# Mutating a minibinder against a bacterial MPN domain-containing protein

Target sequence: MQHFTDEERGVIAQALEILERKLQGTTVLESPEAVRCYLRLQLGAESNEHFGMLFLDAKHRVLSFKRLFQGSIDSASVYPRVVVQEALACNAAAAIAVHNHPSGCVEPSRADSHLTAKLKDALSLVDVRLIDHIVVGTSRSYSFAESGLL

Starting binder sequence: SSSDLVARVMIGIFNLLILFERDPRQREEIRRAYDAFKRYVERGDEDGITRQYEEFFEMLRRQ

Computed backbone of the complex, before any changes:
Amino acid sequence: MQHFTDEERGVIAQALEILERKLQGTTVLESPEAVRCYLRLQLGAESNEHFGMLFLDAKHRVLSFKRLFQGSIDSASVYPRVVVQEALACNAAAAIAVHNHPSGCVEPSRADSHLTAKLKDALSLVDVRLIDHIVVGTSRSYSFAESGLL
Amino acid sequence: SSSDLVARVMIGIFNLLILFERDPRQREEIRRAYDAFKRYVERGDEDGITRQYEEFFEMLRRQ
Repeated sequence: MQHFTDEERGVIAQALEILERKLQGTTVLESPEAVRCYLRLQLGAESNEHFGMLFLDAKHRVLSFKRLFQGSIDSASVYPRVVVQEALACNAAAAIAVHNHPSGCVEPSRADSHLTAKLKDALSLVDVRLIDHIVVGTSRSYSFAESGLL
Repeated sequence: SSSDLVARVMIGIFNLLILFERDPRQREEIRRAYDAFKRYVERGDEDGITRQYEEFFEMLRRQ
């Protein structure tokens, strides 16, 4: 069963585009719950795994959100080269990684932890700080940073 | 159901739009649309829910 009809999916996508434009320039540290809610709205209801990046400037203001990969999300399917390329394209200084678990259980796997470490190392080589990795479901989220794992 | 998930998503979007809207007049318009949407959700009026959010996003796109 599909979660949304094509029309519903289109309306939600338009709403998220409007919201993204209004989110630009928002400081993540001043609105952490709002940012987590936004990421949950972006990916939390997807029926398969999606991976994205929220790119930030040096003051942690939001630059853009990019959906980069879908399918089984792990170190073999998330390409640091692509993530670094997108970070440099928008002149990011920091970033938040995000992916969803379609089950709604947001506890990270060992694969998620390995991916997080790999992305942190890759981004650090080009002076981009990975400040969090957030796992989202429809109503919950998990933060690596809040859990002391980043 | 699909209708329940759509309603939850739209409630989240309304709340963030209200939070991030800097123009007080537009923020009040968004709040009024949100209140109307919530009433349709409470009644379980699926046609009203769909019509209300489509009208709301047409309004925002014209801004």

The target came from a bacterial MPN domain-containing protein, and the binder was a helical miniprotein of 63 residues. Binder helix 1 lay along a largely nonpolar surface that included target Phe4, Ala15, Leu19, Leu23, Ala34 and Cys37, while helix 3 covered target Val11 and Ile18. The target's charged Glu7, Glu8 and Lys22 bordered the site.

All structures and changes in binding were computed, not measured. Each round mutated the running best, which at first was the starting design.

## Round 1

The first variant combined p.Phe20Asn, p.Glu21Gln, p.Glu54Leu and p.Phe57Glu. Binder Phe20 had rested against target Leu19, Lys22, Leu23, Thr26 and Ala34, and Glu21 had paired with target Lys22. Binder Glu54 had sat near target Glu7, and Phe57 against target Ala15 and Ile18.

The variant was expected to bind less tightly than the running best. No reliable pose emerged, but replacing two aromatic rings with polar groups probably sacrificed nonpolar packing.

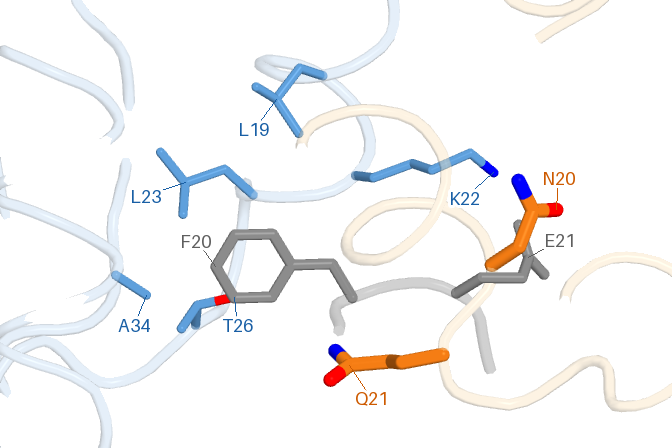
Mutations p.Phe20Asn and p.Glu21Gln are overlaid on the earlier pose, with old side chains gray, new ones orange and target residues, including Leu19, Lys22 and Leu23, blue. Throughout, dashed lines are the polar contacts of just the one model drawn; the text follows the consensus of the predictions, so the two can differ.

## Round 2

Next came p.Leu5Lys, p.Leu17Gly, p.Phe20Tyr and p.Arg22Met. Binder Leu5 had touched target Phe4, while Leu17 and Phe20 shared target Leu19 and Lys22. In the binder's loop, Arg22 had only grazed target Lys22 and Gln24.

With these in place, predicted binding was weaker than for the running best. The binder could not be placed with confidence. Glycine may have removed packing and loosened helix 1, though its effect was not isolated.

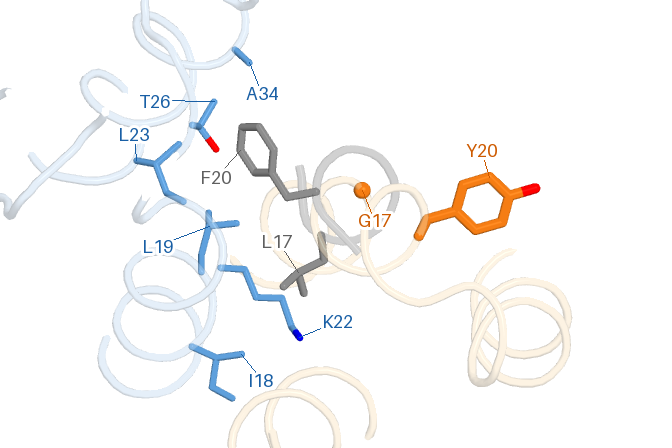
Mutations p.Phe20Tyr and p.Leu17Gly are overlaid on the earlier pose near target Ile18, Leu19 and Lys22.

## Round 3

The single mutation p.Glu54Arg changed a helix 3 residue whose carboxylate had lain close to that of target Glu7.

Against the target, the variant was predicted to perform far better, and it became the running best. Binder Arg54 formed a salt bridge with target Glu7 and leaned on target Val11. Elsewhere, binder Gln26 gained a hydrogen bond to target Lys22. Turning charge repulsion into attraction was the likeliest source of the gain.

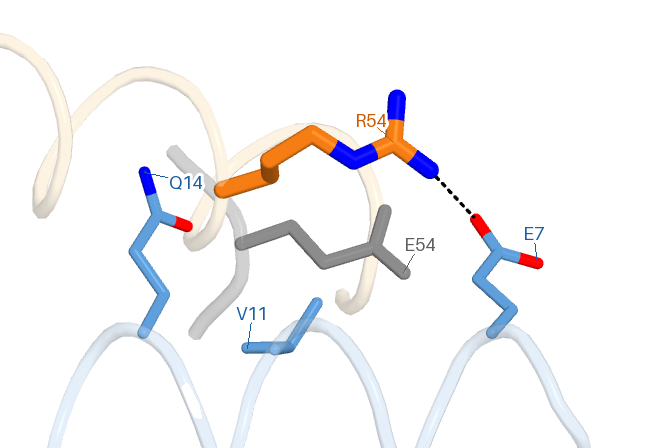
Mutation p.Glu54Arg appears with target Glu7, Val11 and Gln14, the old binder overlaid on the new pose.

## Round 4

Consider p.Phe20Ile, at the end of helix 1, where the ring had spanned target Lys22, Leu23, Thr26, Ser31 and Ala34.

It was predicted to hurt binding greatly. Of those partners, isoleucine kept only Lys22 and Leu23. In this pose and among these neighbors, the shorter side chain apparently could not cover the same surface.

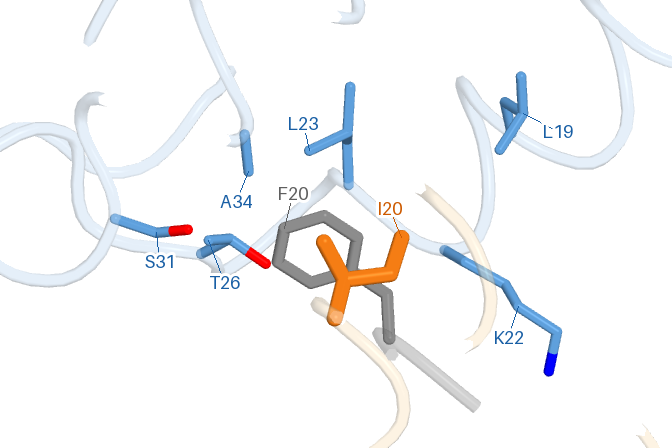
Mutation p.Phe20Ile is shown with target Lys22, Leu23, Thr26, Ser31 and Ala34.

## Round 5

This round combined p.Phe20Arg, p.Glu21Lys, p.Glu58Gly and p.Arg61Glu. Binder Phe20 had covered the patch around target Leu23, and Glu21 had paired with target Lys22. Binder Glu58 and Arg61 had hydrogen-bonded to target Gln14 and the backbone of target Arg21, respectively.

The variant was expected to bind far less tightly than the running best. It had no dependable pose, but two new positive charges near target Lys22 plausibly caused repulsion.

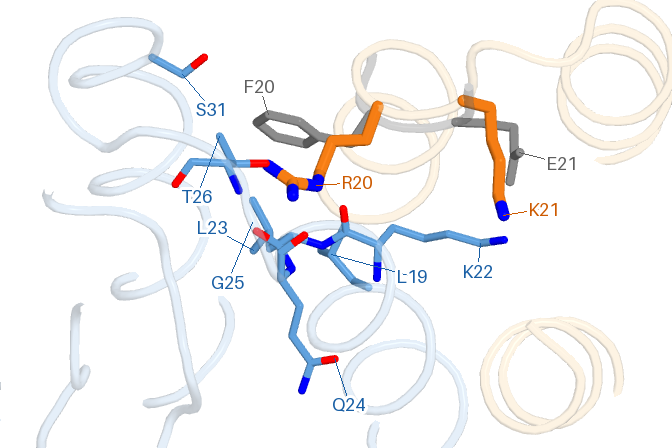
Mutations p.Phe20Arg and p.Glu21Lys are overlaid on the earlier pose beside target Lys22 and Leu23.

## Round 6

The mutations were p.Leu5Tyr, p.Leu16Asp and p.Gln26Tyr. Binder Leu5 had touched target His3, Phe4, Ala45 and Thr138. Binder Leu16 had nestled among target Leu19, Ala34, Cys37, Tyr38 and Leu41, and binder Gln26 had hydrogen-bonded to target Lys22.

With these in place, computed binding was much weaker than for the running best. The pose was uncertain, though burying aspartate's charge in a nonpolar pocket was a likely cost.

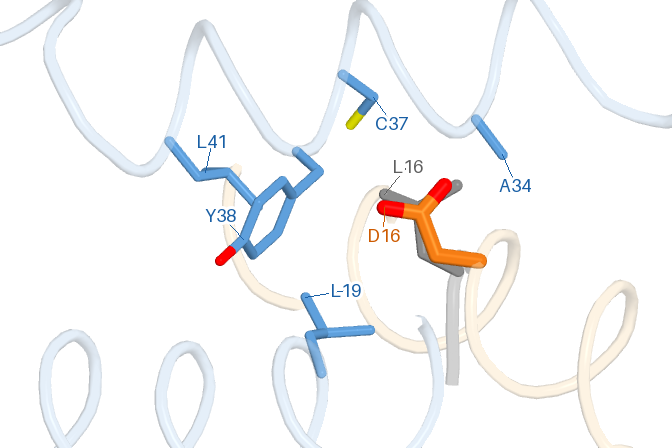
Mutation p.Leu16Asp is shown among target Leu19, Ala34, Cys37, Tyr38 and Leu41.

## Round 7

Helix 1 received p.Ala7Ile, p.Ile13Leu, p.Leu19Glu and p.Phe20Val. Binder Ala7 had made no lasting contact, and Ile13 had touched target Ala15 and Leu16. Binder Leu19 had brushed target Ala34, while Phe20 covered the patch around target Leu23.

Against the target, the variant performed better in the prediction, and all four mutations were carried forward. The pose shifted. Binder Glu19 hydrogen-bonded to target Ser31 and to the backbone of target Glu30 and Ser31. Binder Leu13 met target Ala15 and Leu19, binder Val20 met target Thr27, and binder Ile7 remained without a steady partner. Carboxylates suit exposed backbone amides near the start of a helix, so Glu19 may have offset the loss of the ring, although no mutation could be credited alone.

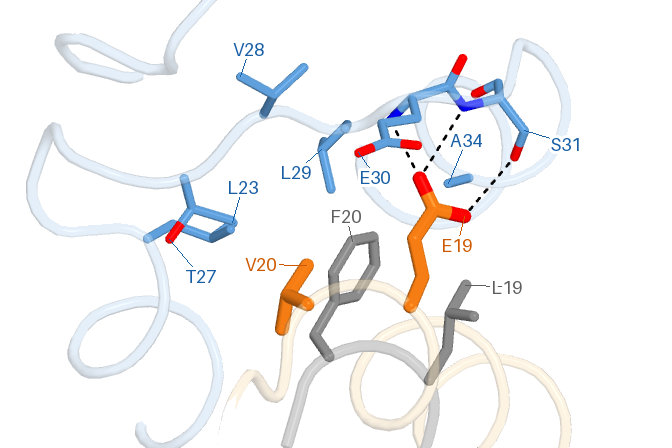
Mutations p.Phe20Val and p.Leu19Glu appear with target Thr27, Glu30 and Ser31.

## Round 8

The next variant carried p.Leu13Phe, p.Leu16Tyr and p.Glu19Trp. Binder Leu13 had touched target Ala15 and Leu19, binder Leu16 had occupied the pocket at target Cys37, and binder Glu19 had hydrogen-bonded to target Glu30 and Ser31.

It was expected to bind much less tightly than the running best. Binder Trp19 lay against target Pro32 and Glu33 without those hydrogen bonds. Binder Phe13 added target Ile18, but Tyr16 lost target Tyr38. Lost polar bonds and crowding by three rings probably contributed.

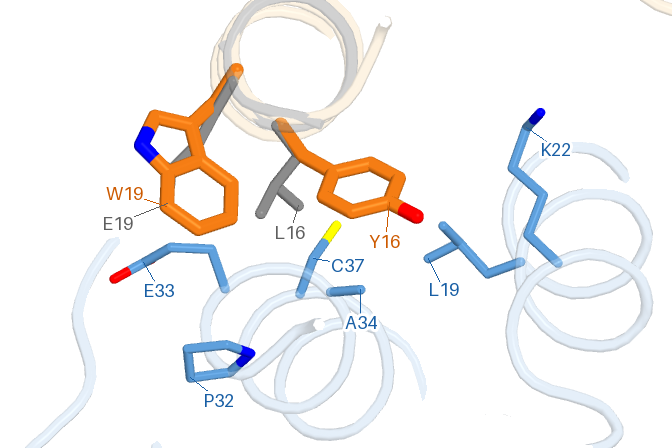
Mutations p.Leu16Tyr and p.Glu19Trp appear with target Pro32, Glu33 and Cys37, the old binder overlaid on the new pose.

## Round 9

This round introduced p.Ser3Val, p.Met10Tyr, p.Glu19Tyr and p.Glu21Asp. In that order, the old residues had hydrogen-bonded to target Glu8, touched target Val11, hydrogen-bonded to target Glu30 and Ser31, and formed a salt bridge with target Lys22.

With these in place, modelled binding was far weaker than for the running best. No trustworthy pose was found; several polar links may have been disrupted at once.

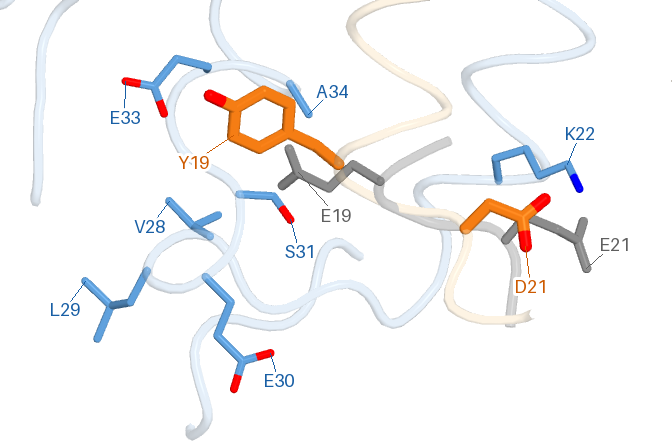
Mutations p.Glu19Tyr and p.Glu21Asp are shown near target Lys22, Glu30 and Ser31.

## Round 10

The mutation p.Gly12Pro fell in the middle of helix 1, where glycine had scarcely reached target Cys37.

Against the target, the variant was predicted to perform far worse than the running best. Binder Pro12 touched target Leu41, and contacts at the start of the helix rearranged, with binder Ser3 and Val6 losing interactions with target Glu8. Proline cannot donate a backbone hydrogen bond and probably distorted the helix.

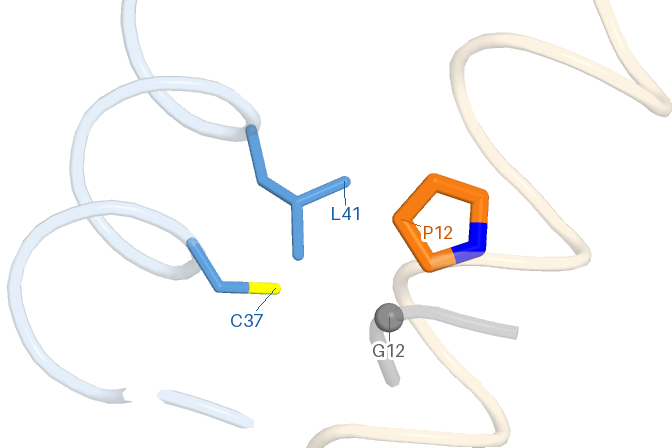
Mutation p.Gly12Pro is shown beside target Cys37 and Leu41.

## Round 11

The mutation p.Leu5Ala shortened a side chain early in helix 1 that had rested on target Phe4, Glu8 and Thr138.

This change was computed to hurt binding severely. Alanine kept the first two partners but not target Thr138, and binder Ser3 lost its hydrogen bond to target Glu8. A methyl group seemingly buried too little surface to secure this end of the helix.

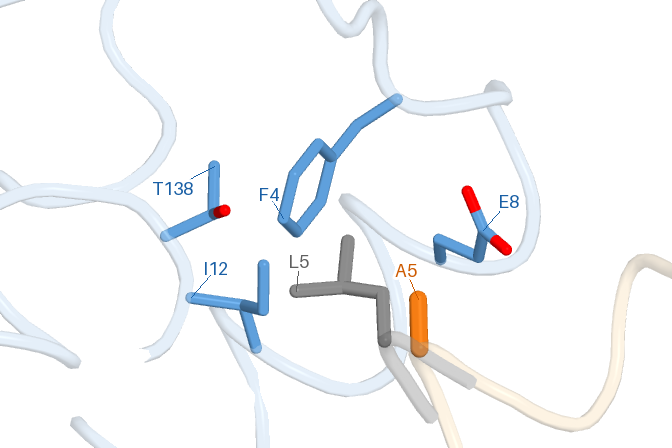
Mutation p.Leu5Ala appears with target Phe4, Glu8, Ile12 and Thr138.

## Round 12

Here p.Leu5Phe accompanied p.Glu19Asp and p.Phe57Met. Binder Leu5 had adjoined target Phe4, Glu19 had held the target loop at Glu30 and Ser31, and binder Phe57 had covered target Val11, Gln14 and Ile18.

The variant was expected to bind far less tightly than the running best. Without a reliable pose, contacts could not explain why. Each mutation preserved charge or nonpolar character, suggesting that length and shape also mattered.

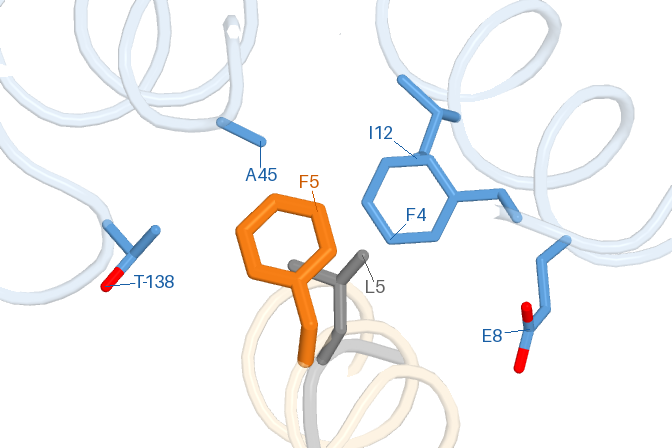
Mutation p.Leu5Phe is shown near target Phe4, Glu8, Ala45 and Thr138.

## Round 13

The mutations were p.Leu13Thr, p.Leu17Val, p.Arg54His and p.Arg61Lys. Between them, the leucines had covered target Ala15, Ile18 and Leu19. Binder Arg54 had paired with target Glu7, and Arg61 had hydrogen-bonded to target Gln14.

With these in place, predicted binding was weaker than for the running best. Binder Thr13 kept its partners, but Val17 and Lys61 only skimmed the target, and His54 made no lasting contact. The missing salt bridge probably contributed, as may the loss of binder Glu19's bonds to the target backbone.

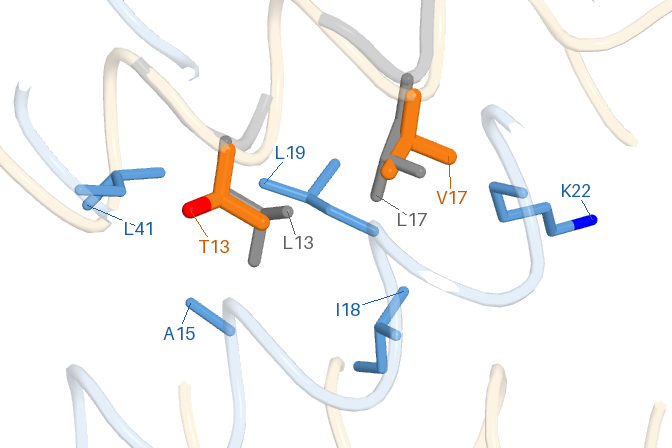
Mutations p.Leu13Thr and p.Leu17Val appear with target Ala15, Ile18 and Leu19.

## Round 14

This variant combined p.Val6Thr, p.Val20Ile and p.Phe57Leu. Binder Val6 had touched target Glu8 and Val11, binder Val20 had met target Thr27, and binder Phe57 had covered target Val11, Gln14 and Ile18.

Its predicted performance against the target was on par with the running best, which was retained. Binder Ile20 added target Lys22 and Leu23, whereas binder Thr6 kept only target Val11, and Leu57 only target Gln14. Gains and losses may have cancelled.

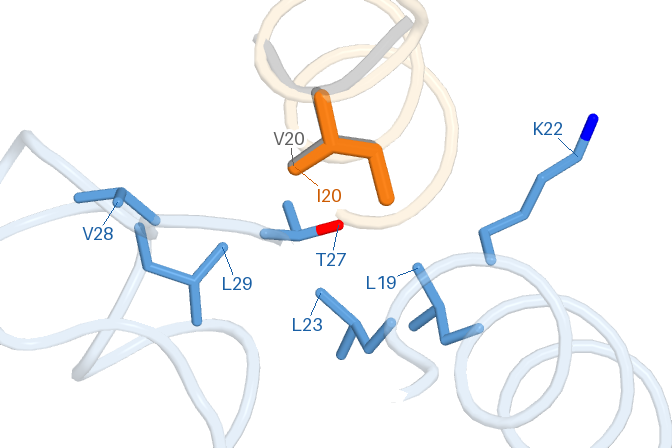
Mutation p.Val20Ile is shown with target Lys22, Leu23 and Thr27.

## Round 15

Consider p.Leu5Arg, which placed a charge where leucine had touched target Phe4, Glu8 and Thr138.

It was predicted to hurt binding. Arginine formed a salt bridge with target Glu8 and hydrogen-bonded to the backbone of target His3, but no longer reached target Thr138. Binder Ser3 lost its bond to target Glu8, and binder Val6 left target Val11. The new polar links apparently did not repay what they displaced.

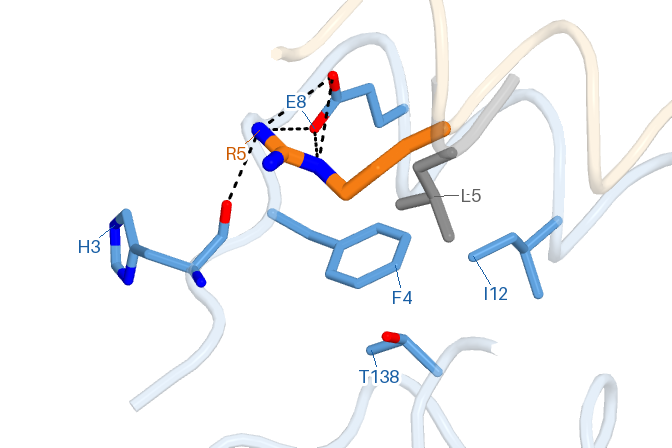
Mutation p.Leu5Arg appears with target His3, Phe4, Glu8 and Thr138.

## Round 16

Next came p.Leu16Ala, p.Val20Ile and p.Leu60Val. Binder Leu16 had touched target Leu19, Ala34, Cys37 and Tyr38, while binder Val20 and Leu60 had met target Thr27 and Ile18, respectively.

The variant was expected to bind more tightly and became the running best. Binder Ala16 kept target Ala34 and Cys37, binder Ile20 reached target Lys22, Leu23 and Ser31, and binder Val60 stayed on target Ile18. Binder Glu19 traded a backbone hydrogen bond at target Glu30 for one at Glu33. The small alanine may have let the helix settle differently, but the three effects were not separated.

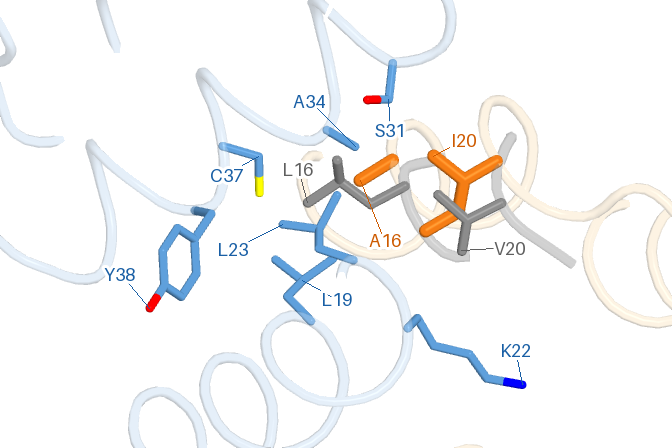
Mutations p.Leu16Ala and p.Val20Ile are shown with target Lys22, Leu23, Ser31, Ala34 and Cys37.

## Round 17

The mutations were p.Leu5Ile, p.Ala16Thr, p.Gln52Glu and p.Tyr53Arg. Binder Leu5 had touched target Phe4 and Glu8, and binder Ala16 had faced target Ala34 and Cys37. Binder Gln52 had lacked a steady partner, while Tyr53 had hydrogen-bonded to target Glu7 and touched target Val11.

With these in place, computed binding was much weaker than for the running best. Binder Ile5 kept the same partners, Arg53 paired with target Glu7, and Thr16 exchanged target Cys37 for target Leu19. Binder Glu19 lost its hold on target Glu33, perhaps because the branched threonine nudged the helix away.

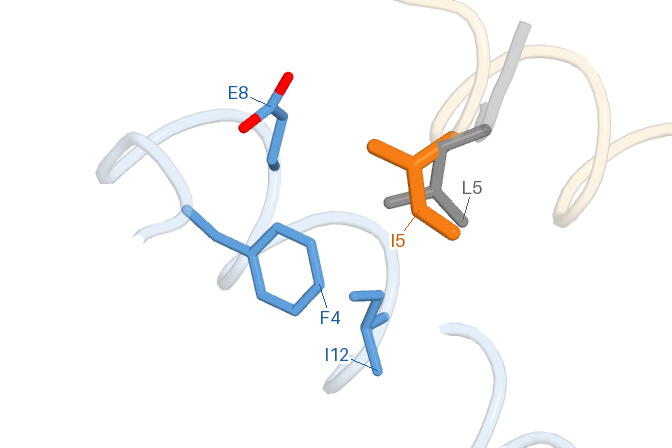
Mutation p.Leu5Ile appears beside target Phe4, Glu8 and Ile12.

## Round 18

This round combined p.Leu5Ile, p.Val6Ile, p.Val9Ala and p.Val60Tyr. The three helix 1 residues had together covered target Phe4, Glu8, Val11 and Leu41, and binder Val60 had touched target Ile18.

Against the target, the variant was predicted to perform on par with the running best, and it was not adopted. Binder Ile5 added target Thr138 and Ile6 added target Glu7, while binder Ala9 barely reached target Val11 and Leu41. Binder Tyr60 stayed on target Ile18. Extra packing in one place plausibly balanced its loss in another.

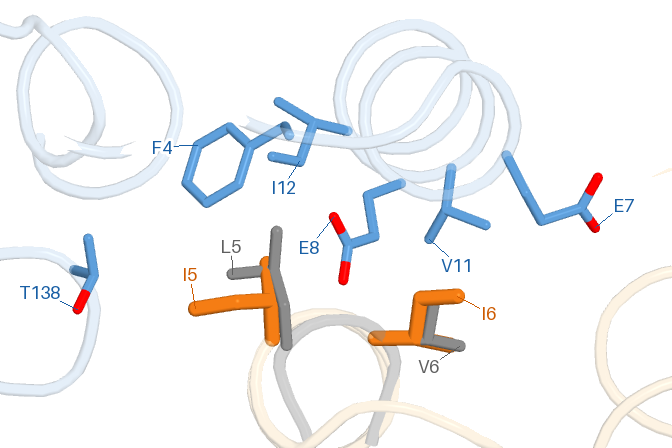
Mutations p.Leu5Ile and p.Val6Ile are shown with target Phe4, Glu7, Glu8, Val11 and Thr138.

## The final design and what the target favored

The best design overall came from round 16 and was predicted to bind far better than the start. Relative to the starting binder, it carried p.Ala7Ile, p.Ile13Leu, p.Leu16Ala, p.Leu19Glu, p.Phe20Ile, p.Glu54Arg and p.Leu60Val.

Final binder sequence: SSSDLVIRVMIGLFNALIEIERDPRQREEIRRAYDAFKRYVERGDEDGITRQYREFFEMVRRQ

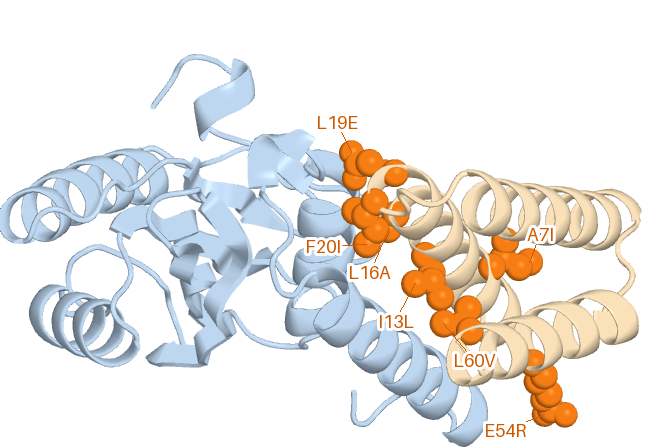
The whole final complex is shown with the target pale blue, the binder pale orange and side chains that differ from the start as orange spheres.

The predictions favored a nonpolar face on helix 1. In the confidently modelled final interface, binder Leu5, Val6, Val9, Met10, Leu13, Ala16, Leu17 and Ile20 ran from target Phe4 to target Leu23 and Ala34. On helix 3, binder Phe57 and Val60 covered target Ile18. Binder position 5 preferred a large aliphatic side chain to alanine or arginine. Position 16 accepted leucine or alanine, whereas variants containing aspartate, tyrosine or threonine there fared poorly, always alongside other mutations. Position 20 depended on context: isoleucine was much worse than phenylalanine in the earlier pose, yet belonged to the best design after the pose shifted.

Around this core, the predictions favored complementary polar groups. The clearest case was arginine at binder position 54, opposite target Glu7. Glutamate at position 19 bonded to the target backbone at Glu33 and Ala34, and every variant replacing it fared far worse, though none replaced it alone. Binder Arg22, Tyr53 and Arg61 added links to target Glu30, Glu7 and Gln14, respectively. The predictions argued against proline within helix 1 and a negative charge facing target Glu7 and, less directly, against positive charges beside target Lys22 or several bulky rings crowded along the middle of the interface.